The target is a DUF3293 domain-containing protein from Thermaceae.

Target sequence: MRAETLAQAYQTAIYRVAGVAFTLSERPTQEVLFAGQRFAIITAYNPQSKLLSKEENLRRHRQLEREIQTLGLAYTPSLSTSPEGTWAEEGFAVFAIGLEEALALGRKFEQQAVVWGEGRRVFLVWCEAGKLEGFYPQKVPE

Starting minibinder sequence: MLTAREITEDEARAIVEAHPDGRWVTNPRRGEDTFMLRAPDGSLRLVIIYDRDTGRWVLLEFR

Predicted structure:
């Protein structure tokens, strides 16, 4: 899989959290997610973007949930989808999580990127290098 | 549906006092204190997060 194709997938995905849906915009928006509270979107599905069985993805999903619980952070289920509905990955929105904690979880679960947000900004955090790509949230209809 | 808003310290204290079943979780490394109220099934009903560095209180409500 080409890196540009992966970046496009993450950037064009719709991130859905308990009735709130948003995309990543390169242009400033008027949107503020969760009143500016720090958060991350993290999945354990399909490590290194390699498809796993539903059973293996669910096992990893439960493992990630236990890790988040150990950190003592508030969290709720999330769903990331392509705009055209061709793929979906379950994960968690985790609140009050710092950048380093989110990066560590992404690395532990062998994800190529996680989403992290604070204030008016939302970032793609590329797990291998720790590089941040900055965006603005754009709320969309569910 | 999740809603979020910034609240005052007085409002945060009133909410905490109104929910004796909630629990505080404090992590000194994060510089934040979190109040969590759960439904009987274990799902979150509301969360208050206090950020010691900024002095901000944020209320998250899960409906």
């Amino acid at each position: 899989m080409r890196a540009e194709t992966l970046a496009q997938a993450y950037q064009t995905a719709i991130y859905r959290v308990a009735g709130v849906a948003f995309t990543l915009s390169e242009r400033p928006t008027q949107e503020v997610l969760f009143a500016g509270q720090r958060f991350a979107i993290i999945t354990a599905y399909n490590p290194q973007s390699k498809l796993l069985s539903k059973e293996e993805n669910l096992r990893r999903h439960r493992q990630l949930e236990r890790e988040i619980q150990t950190l003592g952070l508030a969290y709720t289920p999330s769903l990331s989808t392509s705009p055209e509905g061709t793929w979906a990955e379950e994960g968690f929105a985790v609140f009050a999580i710092g950048l380093e904690e989110a990066l560590a979880l992404g690395r532990k679960f062998e994800q190529q990127a996680v989403v992290w947000g604070e204030g008016r900004r939302v970032f793609l955090v590329w797990c291998e290098a720790g590089k941040l790509e900055g965006f603005y949230p754009q709320k969309v209809p569910e | 549906m999740l809603t979020a808003r910034e609240i005052t310290e007085d409002e945060a204290r009133a909410i905490v006092e109104a929910h004796p079943d909630g629990r505080w979780v404090t992590n000194p490394r994060r510089g934040e204190d979190t109040f969590m109220l759960r439904a009987p099934d274990g799902s979150l009903r509301l969360v208050i997060i206090y950020d010691r560095d900024t002095g901000r209180w944020v209320l998250l409500e899960f409906r």

All structures and changes in binding described here were predicted by computation, and none was observed experimentally.

The first design combined L2V, E32D and M36K, and computed binding went down sharply. At binder position 2, in the first strand, valine kept leucine's backbone hydrogen bond to target Ala18 but exchanged contact with Phe95 for Ala18 and Val20. In the third strand, the shorter Asp32 lost the salt bridge to target Arg38, while Lys36 hydrogen-bonded to the backbone of target Leu73, against which methionine had packed. Lost hydrophobic contact may have mattered, but the three effects could not be separated.

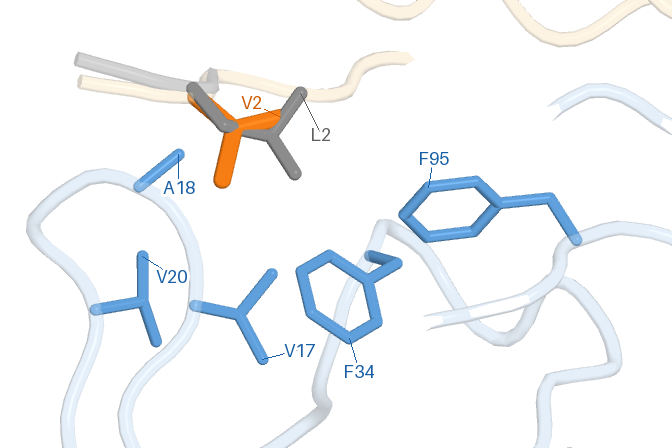
L2V beside target Ala18, Val20, Phe34 and Phe95, with the old side chain gray, the new one orange and target residues blue. Each close-up shows one of several predicted models, with close polar atoms joined by dashes; the text goes by what most predictions agree on, which may be fewer bonds.

A4L, I49L and F62N together were predicted to diminish binding severely. Binder Ala4 had rested on target Phe34, Ile49 on Gln37 and Ala96, and Phe62 on Thr76 and Phe95. No reliable complex emerged, so the new contacts were unknown, although replacing an aromatic ring with a small amide plausibly removed useful nonpolar surface.

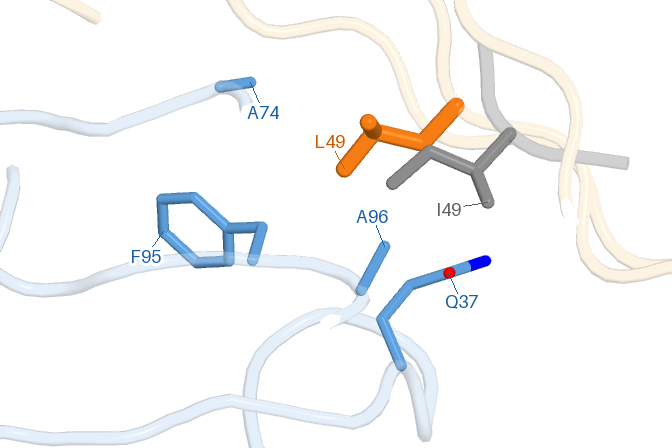
I49L with target Gln37, Ala74, Phe95 and Ala96.

A design carrying E32Y, L44I and I49W underperformed badly in silico. It put large rings in place of the binder's salt-bridging Glu32 and fourth-strand Ile49, and changed the branching of Leu44, a loop residue lying against target Ala74. The binder again could not be placed with confidence, leaving crowding as only a guess.

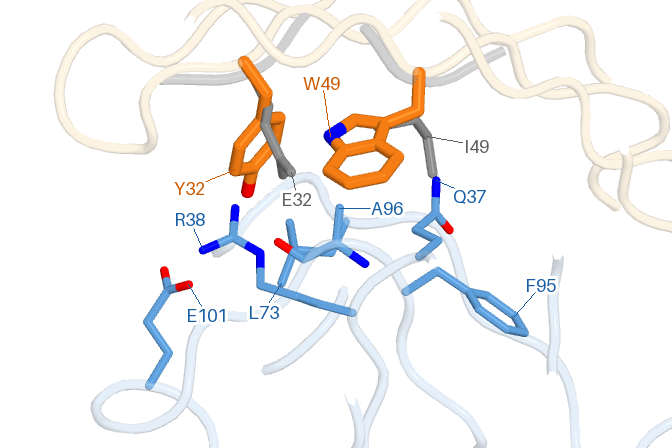
I49W and E32Y among target Gln37, Arg38, Leu73, Phe95 and Ala96.

With M1F, L44V and V58S, computed binding fell steeply and no dependable binding mode was found. Binder Met1 had only grazed target Ala18 and Gly19, and fifth-strand Val58 had just reached Phe34, Ala35 and Gln37. Leu44 was the only one of the three with firm target contact, which made it a suspect without proving the case.

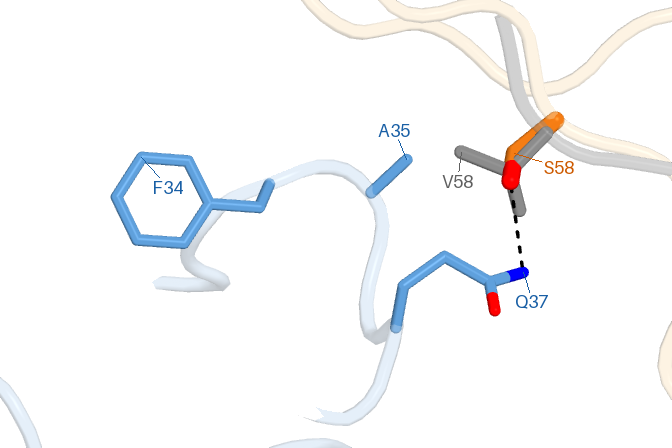
V58S near target Phe34, Ala35 and Gln37.

L44R alone was predicted to diminish binding greatly. It replaced the binder leucine on target Ala74 with a long, charged side chain, and the complex could no longer be modelled convincingly. Since designs with isoleucine and valine here had also fared poorly, the site may have required leucine's particular shape as well as its hydrophobicity.

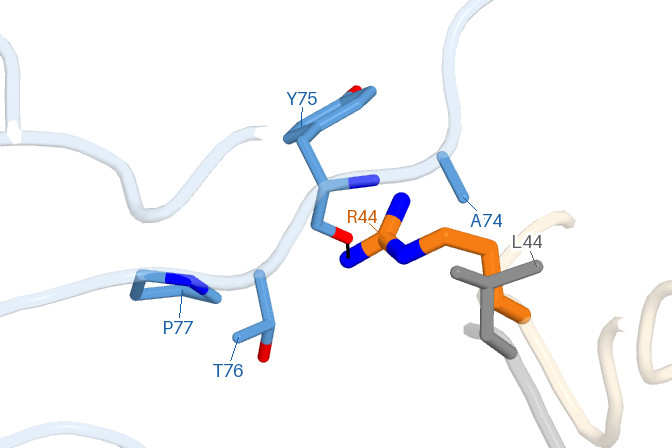
L44R alongside target Ala74, Tyr75, Thr76 and Pro77.

The single substitution V47A outperformed the starting design in silico and became the template. Binder Val47, in the fourth strand, had packed against target Ala74, which alanine scarcely reached. Elsewhere, binder Asn27 gained contact with target Leu71 and Leu73 and a hydrogen bond to Glu101, while Arg30 left Leu73 and the Glu32 salt bridge to target Arg38 disappeared. Removing bulk probably let the binder's sheet settle differently against the target.

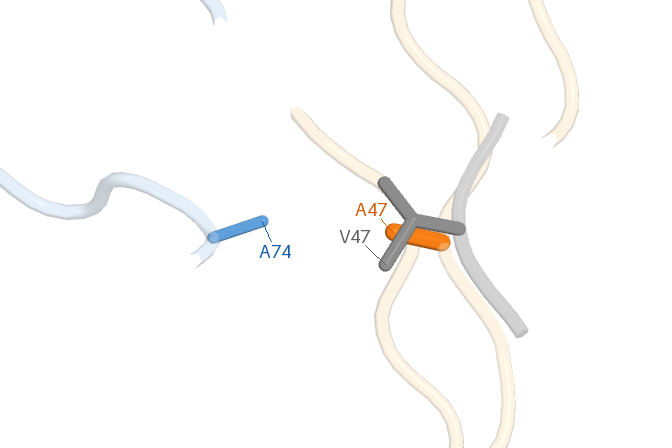
V47A opposite target Ala74.

Adding M1R, P28E and T54D sent computed binding far below that of the template. Binder Arg1 made a hydrogen bond to the backbone of target Gly19, but Glu28 gave up the loop proline's packing on target Leu71, and neighbouring Asn27 lost its packing on Leu71 and Leu73. Binder position 54 had no stable target contact in either form. The Glu32 salt bridge to target Arg38 returned, evidently without compensating.

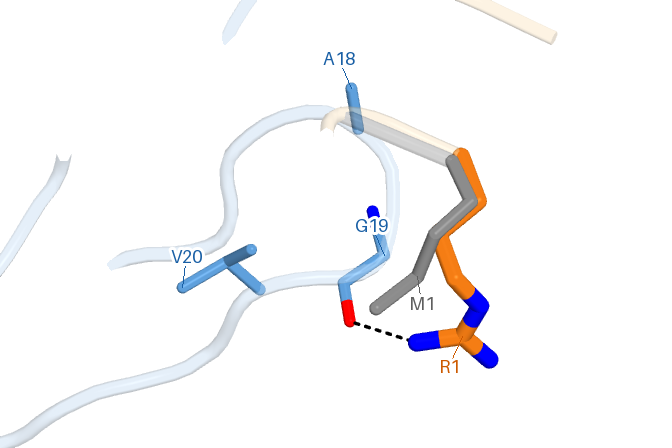
M1R next to target Ala18, Gly19 and Val20.

P28E, E32V and D33T were predicted to boost binding, and all three joined V47A in the template. Binder Glu32 had only brushed target Ala96, whereas valine packed on both Leu73 and Ala96, a good match for a small hydrophobic strand residue. Glu28 again lost contact with target Leu71, and position 33 stayed clear of the target. Binder Asn27 switched its hydrogen bond from target Glu101 to the Leu71 backbone, and Phe62 gained target Ala18. Val32 was the likeliest contributor, though it was never tested alone.

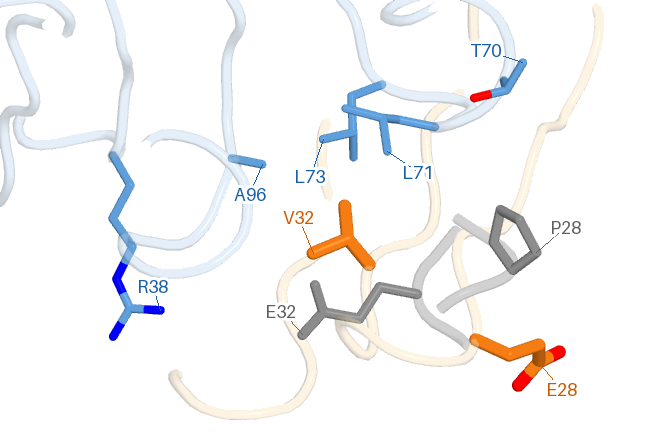
E32V and P28E with target Arg38, Leu71, Leu73 and Ala96.

M1Y, L2Y and A4F made the first strand aromatic, and the design underperformed the template by a wide margin in silico. Binder Tyr1 loosened the contact with target Gly19. Tyr2 kept the backbone hydrogen bond but left target Phe34 and Phe95 for Ala18 and Thr76, while Phe4 covered both phenylalanines. Binder Met36 and Leu44 lost target Ala74, suggesting that the added bulk shifted the rest of the interface.

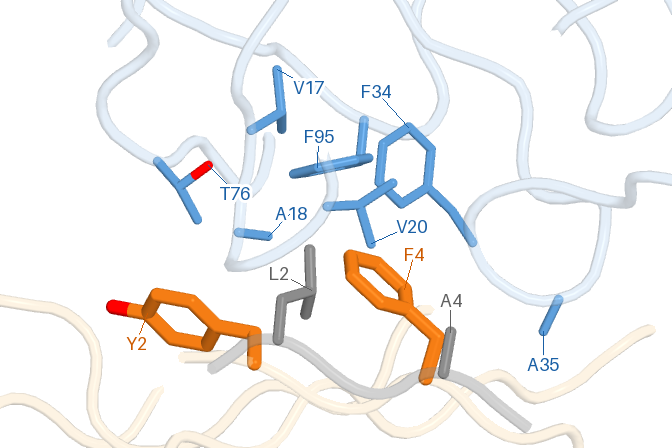
L2Y and A4F with target Ala18, Phe34, Thr76 and Phe95.

Computed binding dropped heavily with R29G, T34L and L60F. Binder Gly29 lost a marginal loop contact with target Glu101. The larger strand residues reached more of the target, Leu34 packing on Leu73 and Ala74, and Phe60 adding Phe34 and Gln37 to Phe95. However, binder Leu2 lost target Phe95, and Val32 and Met36 lost target Leu73. The newcomers seemed to displace existing packing.

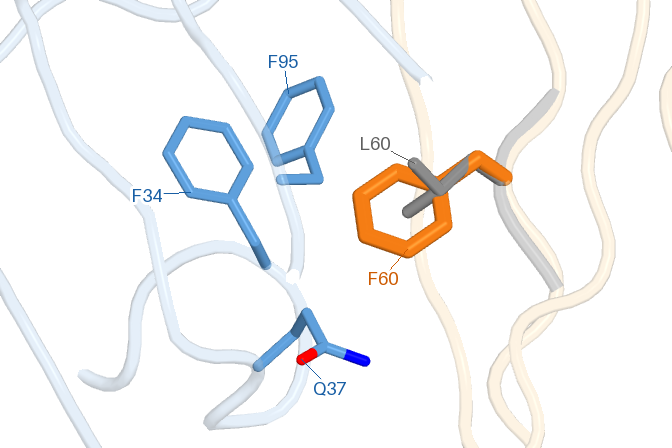
L60F against target Phe34, Gln37 and Phe95.

L2F, R30L and A47L were predicted to diminish binding substantially. Binder Phe2 lost both the backbone hydrogen bond to target Ala18 and the contact with Phe95. Leu30 packed on target Leu73 and Glu101, replacing a loop arginine that had bonded to the Ala96 backbone. Leu47 pressed on target Ala74 and Phe95, while binder Met36 and Leu44 lost their hold on target Leu73 and Ala74, respectively. This fitted a preference for little bulk at position 47, though the broken backbone bond could also have been responsible.

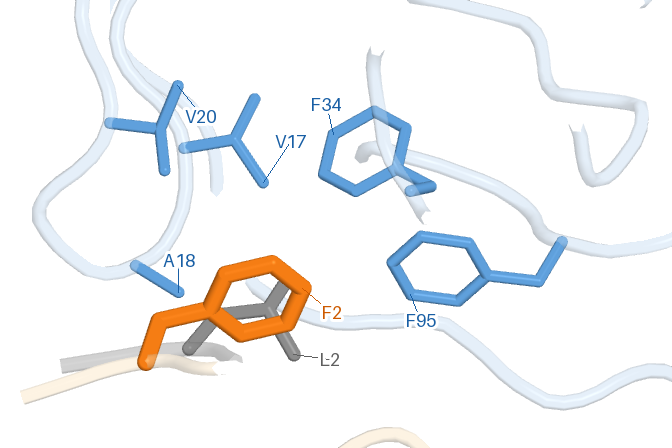
L2F beside target Ala18, Val20, Phe34 and Phe95.

D10A, R30G and S43R left computed binding essentially unchanged, and the template was retained. Binder positions 10 and 43 made no lasting target contact before or after. Gly30 gave up the hydrogen bond to target Ala96 but also removed a positive charge close to target Arg38, so the two effects may have cancelled.

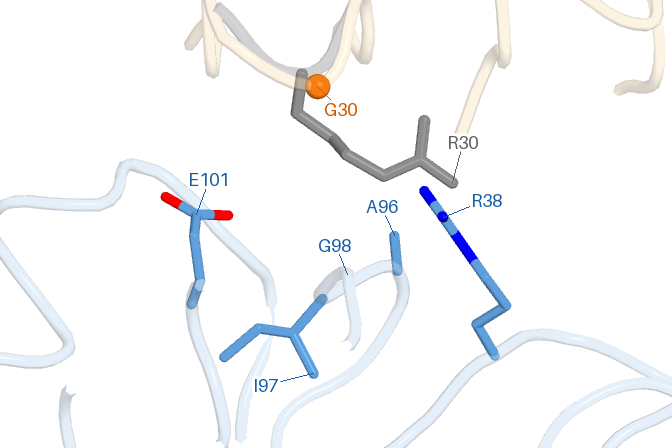
R30G near target Arg38, Ala96 and Glu101.

H19N performed on a par with the template in silico and was not carried forward. Neither histidine nor asparagine in this binder loop engaged the target, consistent with the lack of effect.

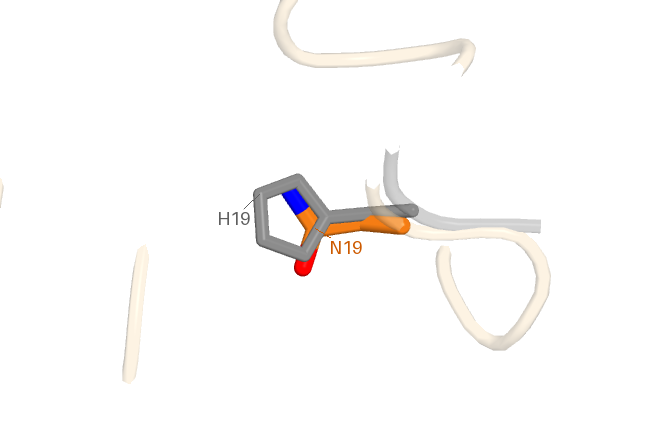
H19N, with no target residue close enough to be shown.

M1R, D10A and I15V were predicted to make little difference to binding, and were also set aside. Binder Arg1 only skimmed target Ala18 and Gly19, where methionine had packed on Gly19, and the two helix positions stayed off the interface. A new salt bridge between binder Asp51 and target Arg38 brought no evident net gain. With M1R tolerated here and P28E already in the template, the earlier loss involving both had no clear explanation.

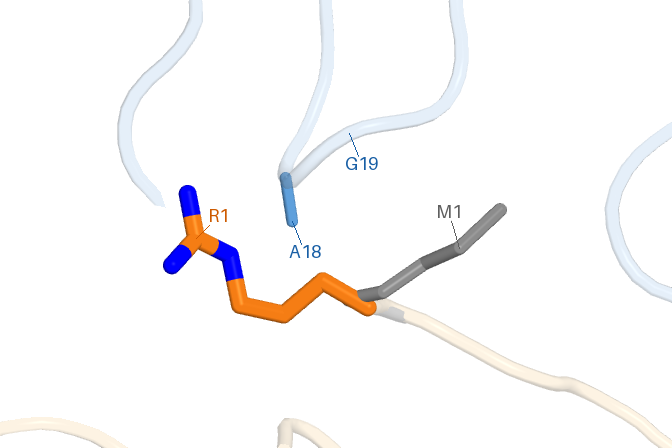
M1R beside target Ala18 and Gly19.

For L2V, N27D and L60I, computed binding went down markedly. Binder Val2 again traded target Phe95 for Ala18 and Val20, while Ile60 preserved its own Phe95 contact. Asp27 lost the hydrogen bond to the target's Leu71 backbone, as expected if asparagine had been the donor, a role a carboxylate cannot fill. Binder Val32 also came away from target Leu73 and Ala96. Every design that changed Leu2 had lost its Phe95 contact and fared poorly, although always with other substitutions present.

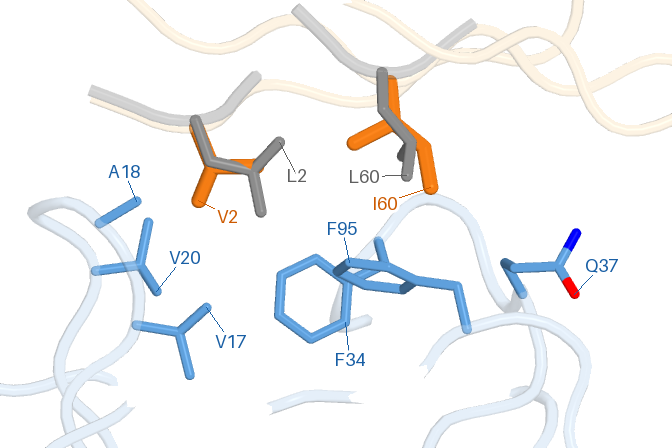
L2V and L60I with target Ala18, Val20, Phe34 and Phe95.

T3D neither outperformed nor underperformed the template in silico, and was not kept. Although binder position 3 lay between two interface residues, it had no steady target contact as threonine or aspartate. Side chains alternate along a strand, so it probably pointed away.

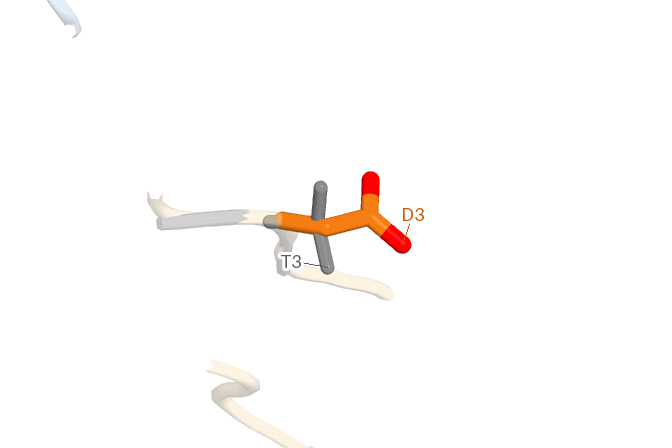
T3D, with no target residue within drawing distance.

With V58T, computed binding held about level and the template stayed. The binder's valine had lain at the fringe of target Phe34, Ala35 and Gln37, and the similarly shaped threonine added a hydrogen bond to Gln37. Such a bond may merely have replaced bonds to water.

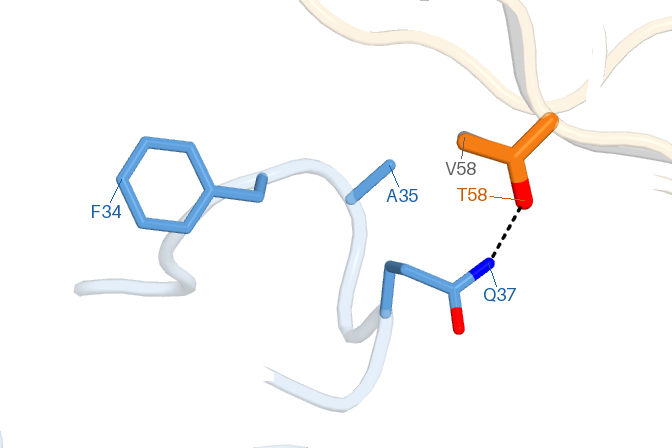
V58T with target Phe34, Ala35 and Gln37.

R5L, V32L and R56H were predicted to diminish binding strongly. Binder position 5 remained in slight contact with target Ala35. Leu32, despite its greater size, made only glancing contact with target Leu73 and Ala96, and the shorter His56 lost arginine's hydrogen bond to the target's Ala35 backbone. Either loss could have accounted for the decline.

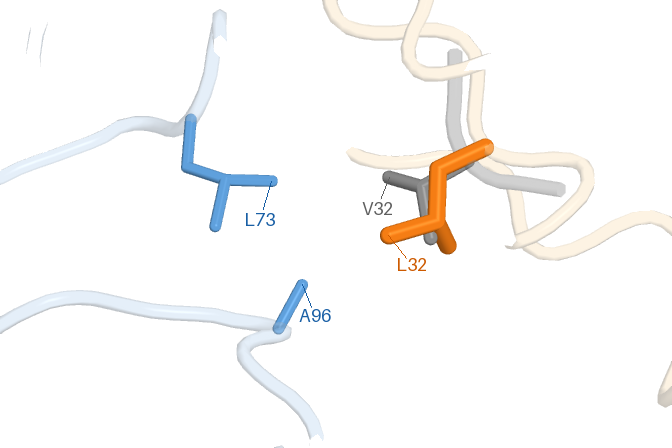
V32L by target Leu73 and Ala96.

The best design overall carried P28E, E32V, D33T and V47A. It outperformed the starting minibinder in silico, and its interface was modelled with confidence.

Final sequence: MLTAREITEDEARAIVEAHPDGRWVTNERRGVTTFMLRAPDGSLRLAIIYDRDTGRWVLLEFR

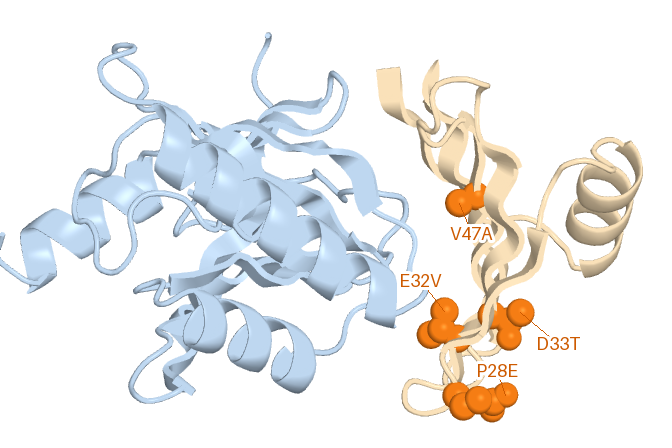
The whole final complex, with the target pale blue, the binder pale orange and side chains that differ from the start as orange spheres.

Against this target, the predictions favored a sheet of closely fitted, mostly hydrophobic side chains covering two patches. At the first, around target Phe34 and Phe95, they favored binder Leu2, with its backbone bonded to target Ala18, supported by a small Ala4 and by Leu60, with Phe62 nearby on target Ala18 and Thr76. At the second, around target Leu73, Ala74 and Ala96, they favored a compact Val32, Met36, Leu44 and a small alanine at 47. At the edges, they favored keeping binder Ile49 against target Gln37, and hydrogen-bond donors at Asn27 and Arg56 for the backbone of target Leu71 and Ala35.

The predictions argued against replacing binder Leu44 or Leu2, and against adding bulk at positions 4, 32, 34, 47, 49 and 60. Of these preferences, only those at 44 and 47 had support from single substitutions. An extra hydrogen bond to target Gln37 or a salt bridge to Arg38 brought no clear predicted benefit, while binder positions 3, 10, 15, 19 and 43, away from the interface, tolerated the substitutions tried.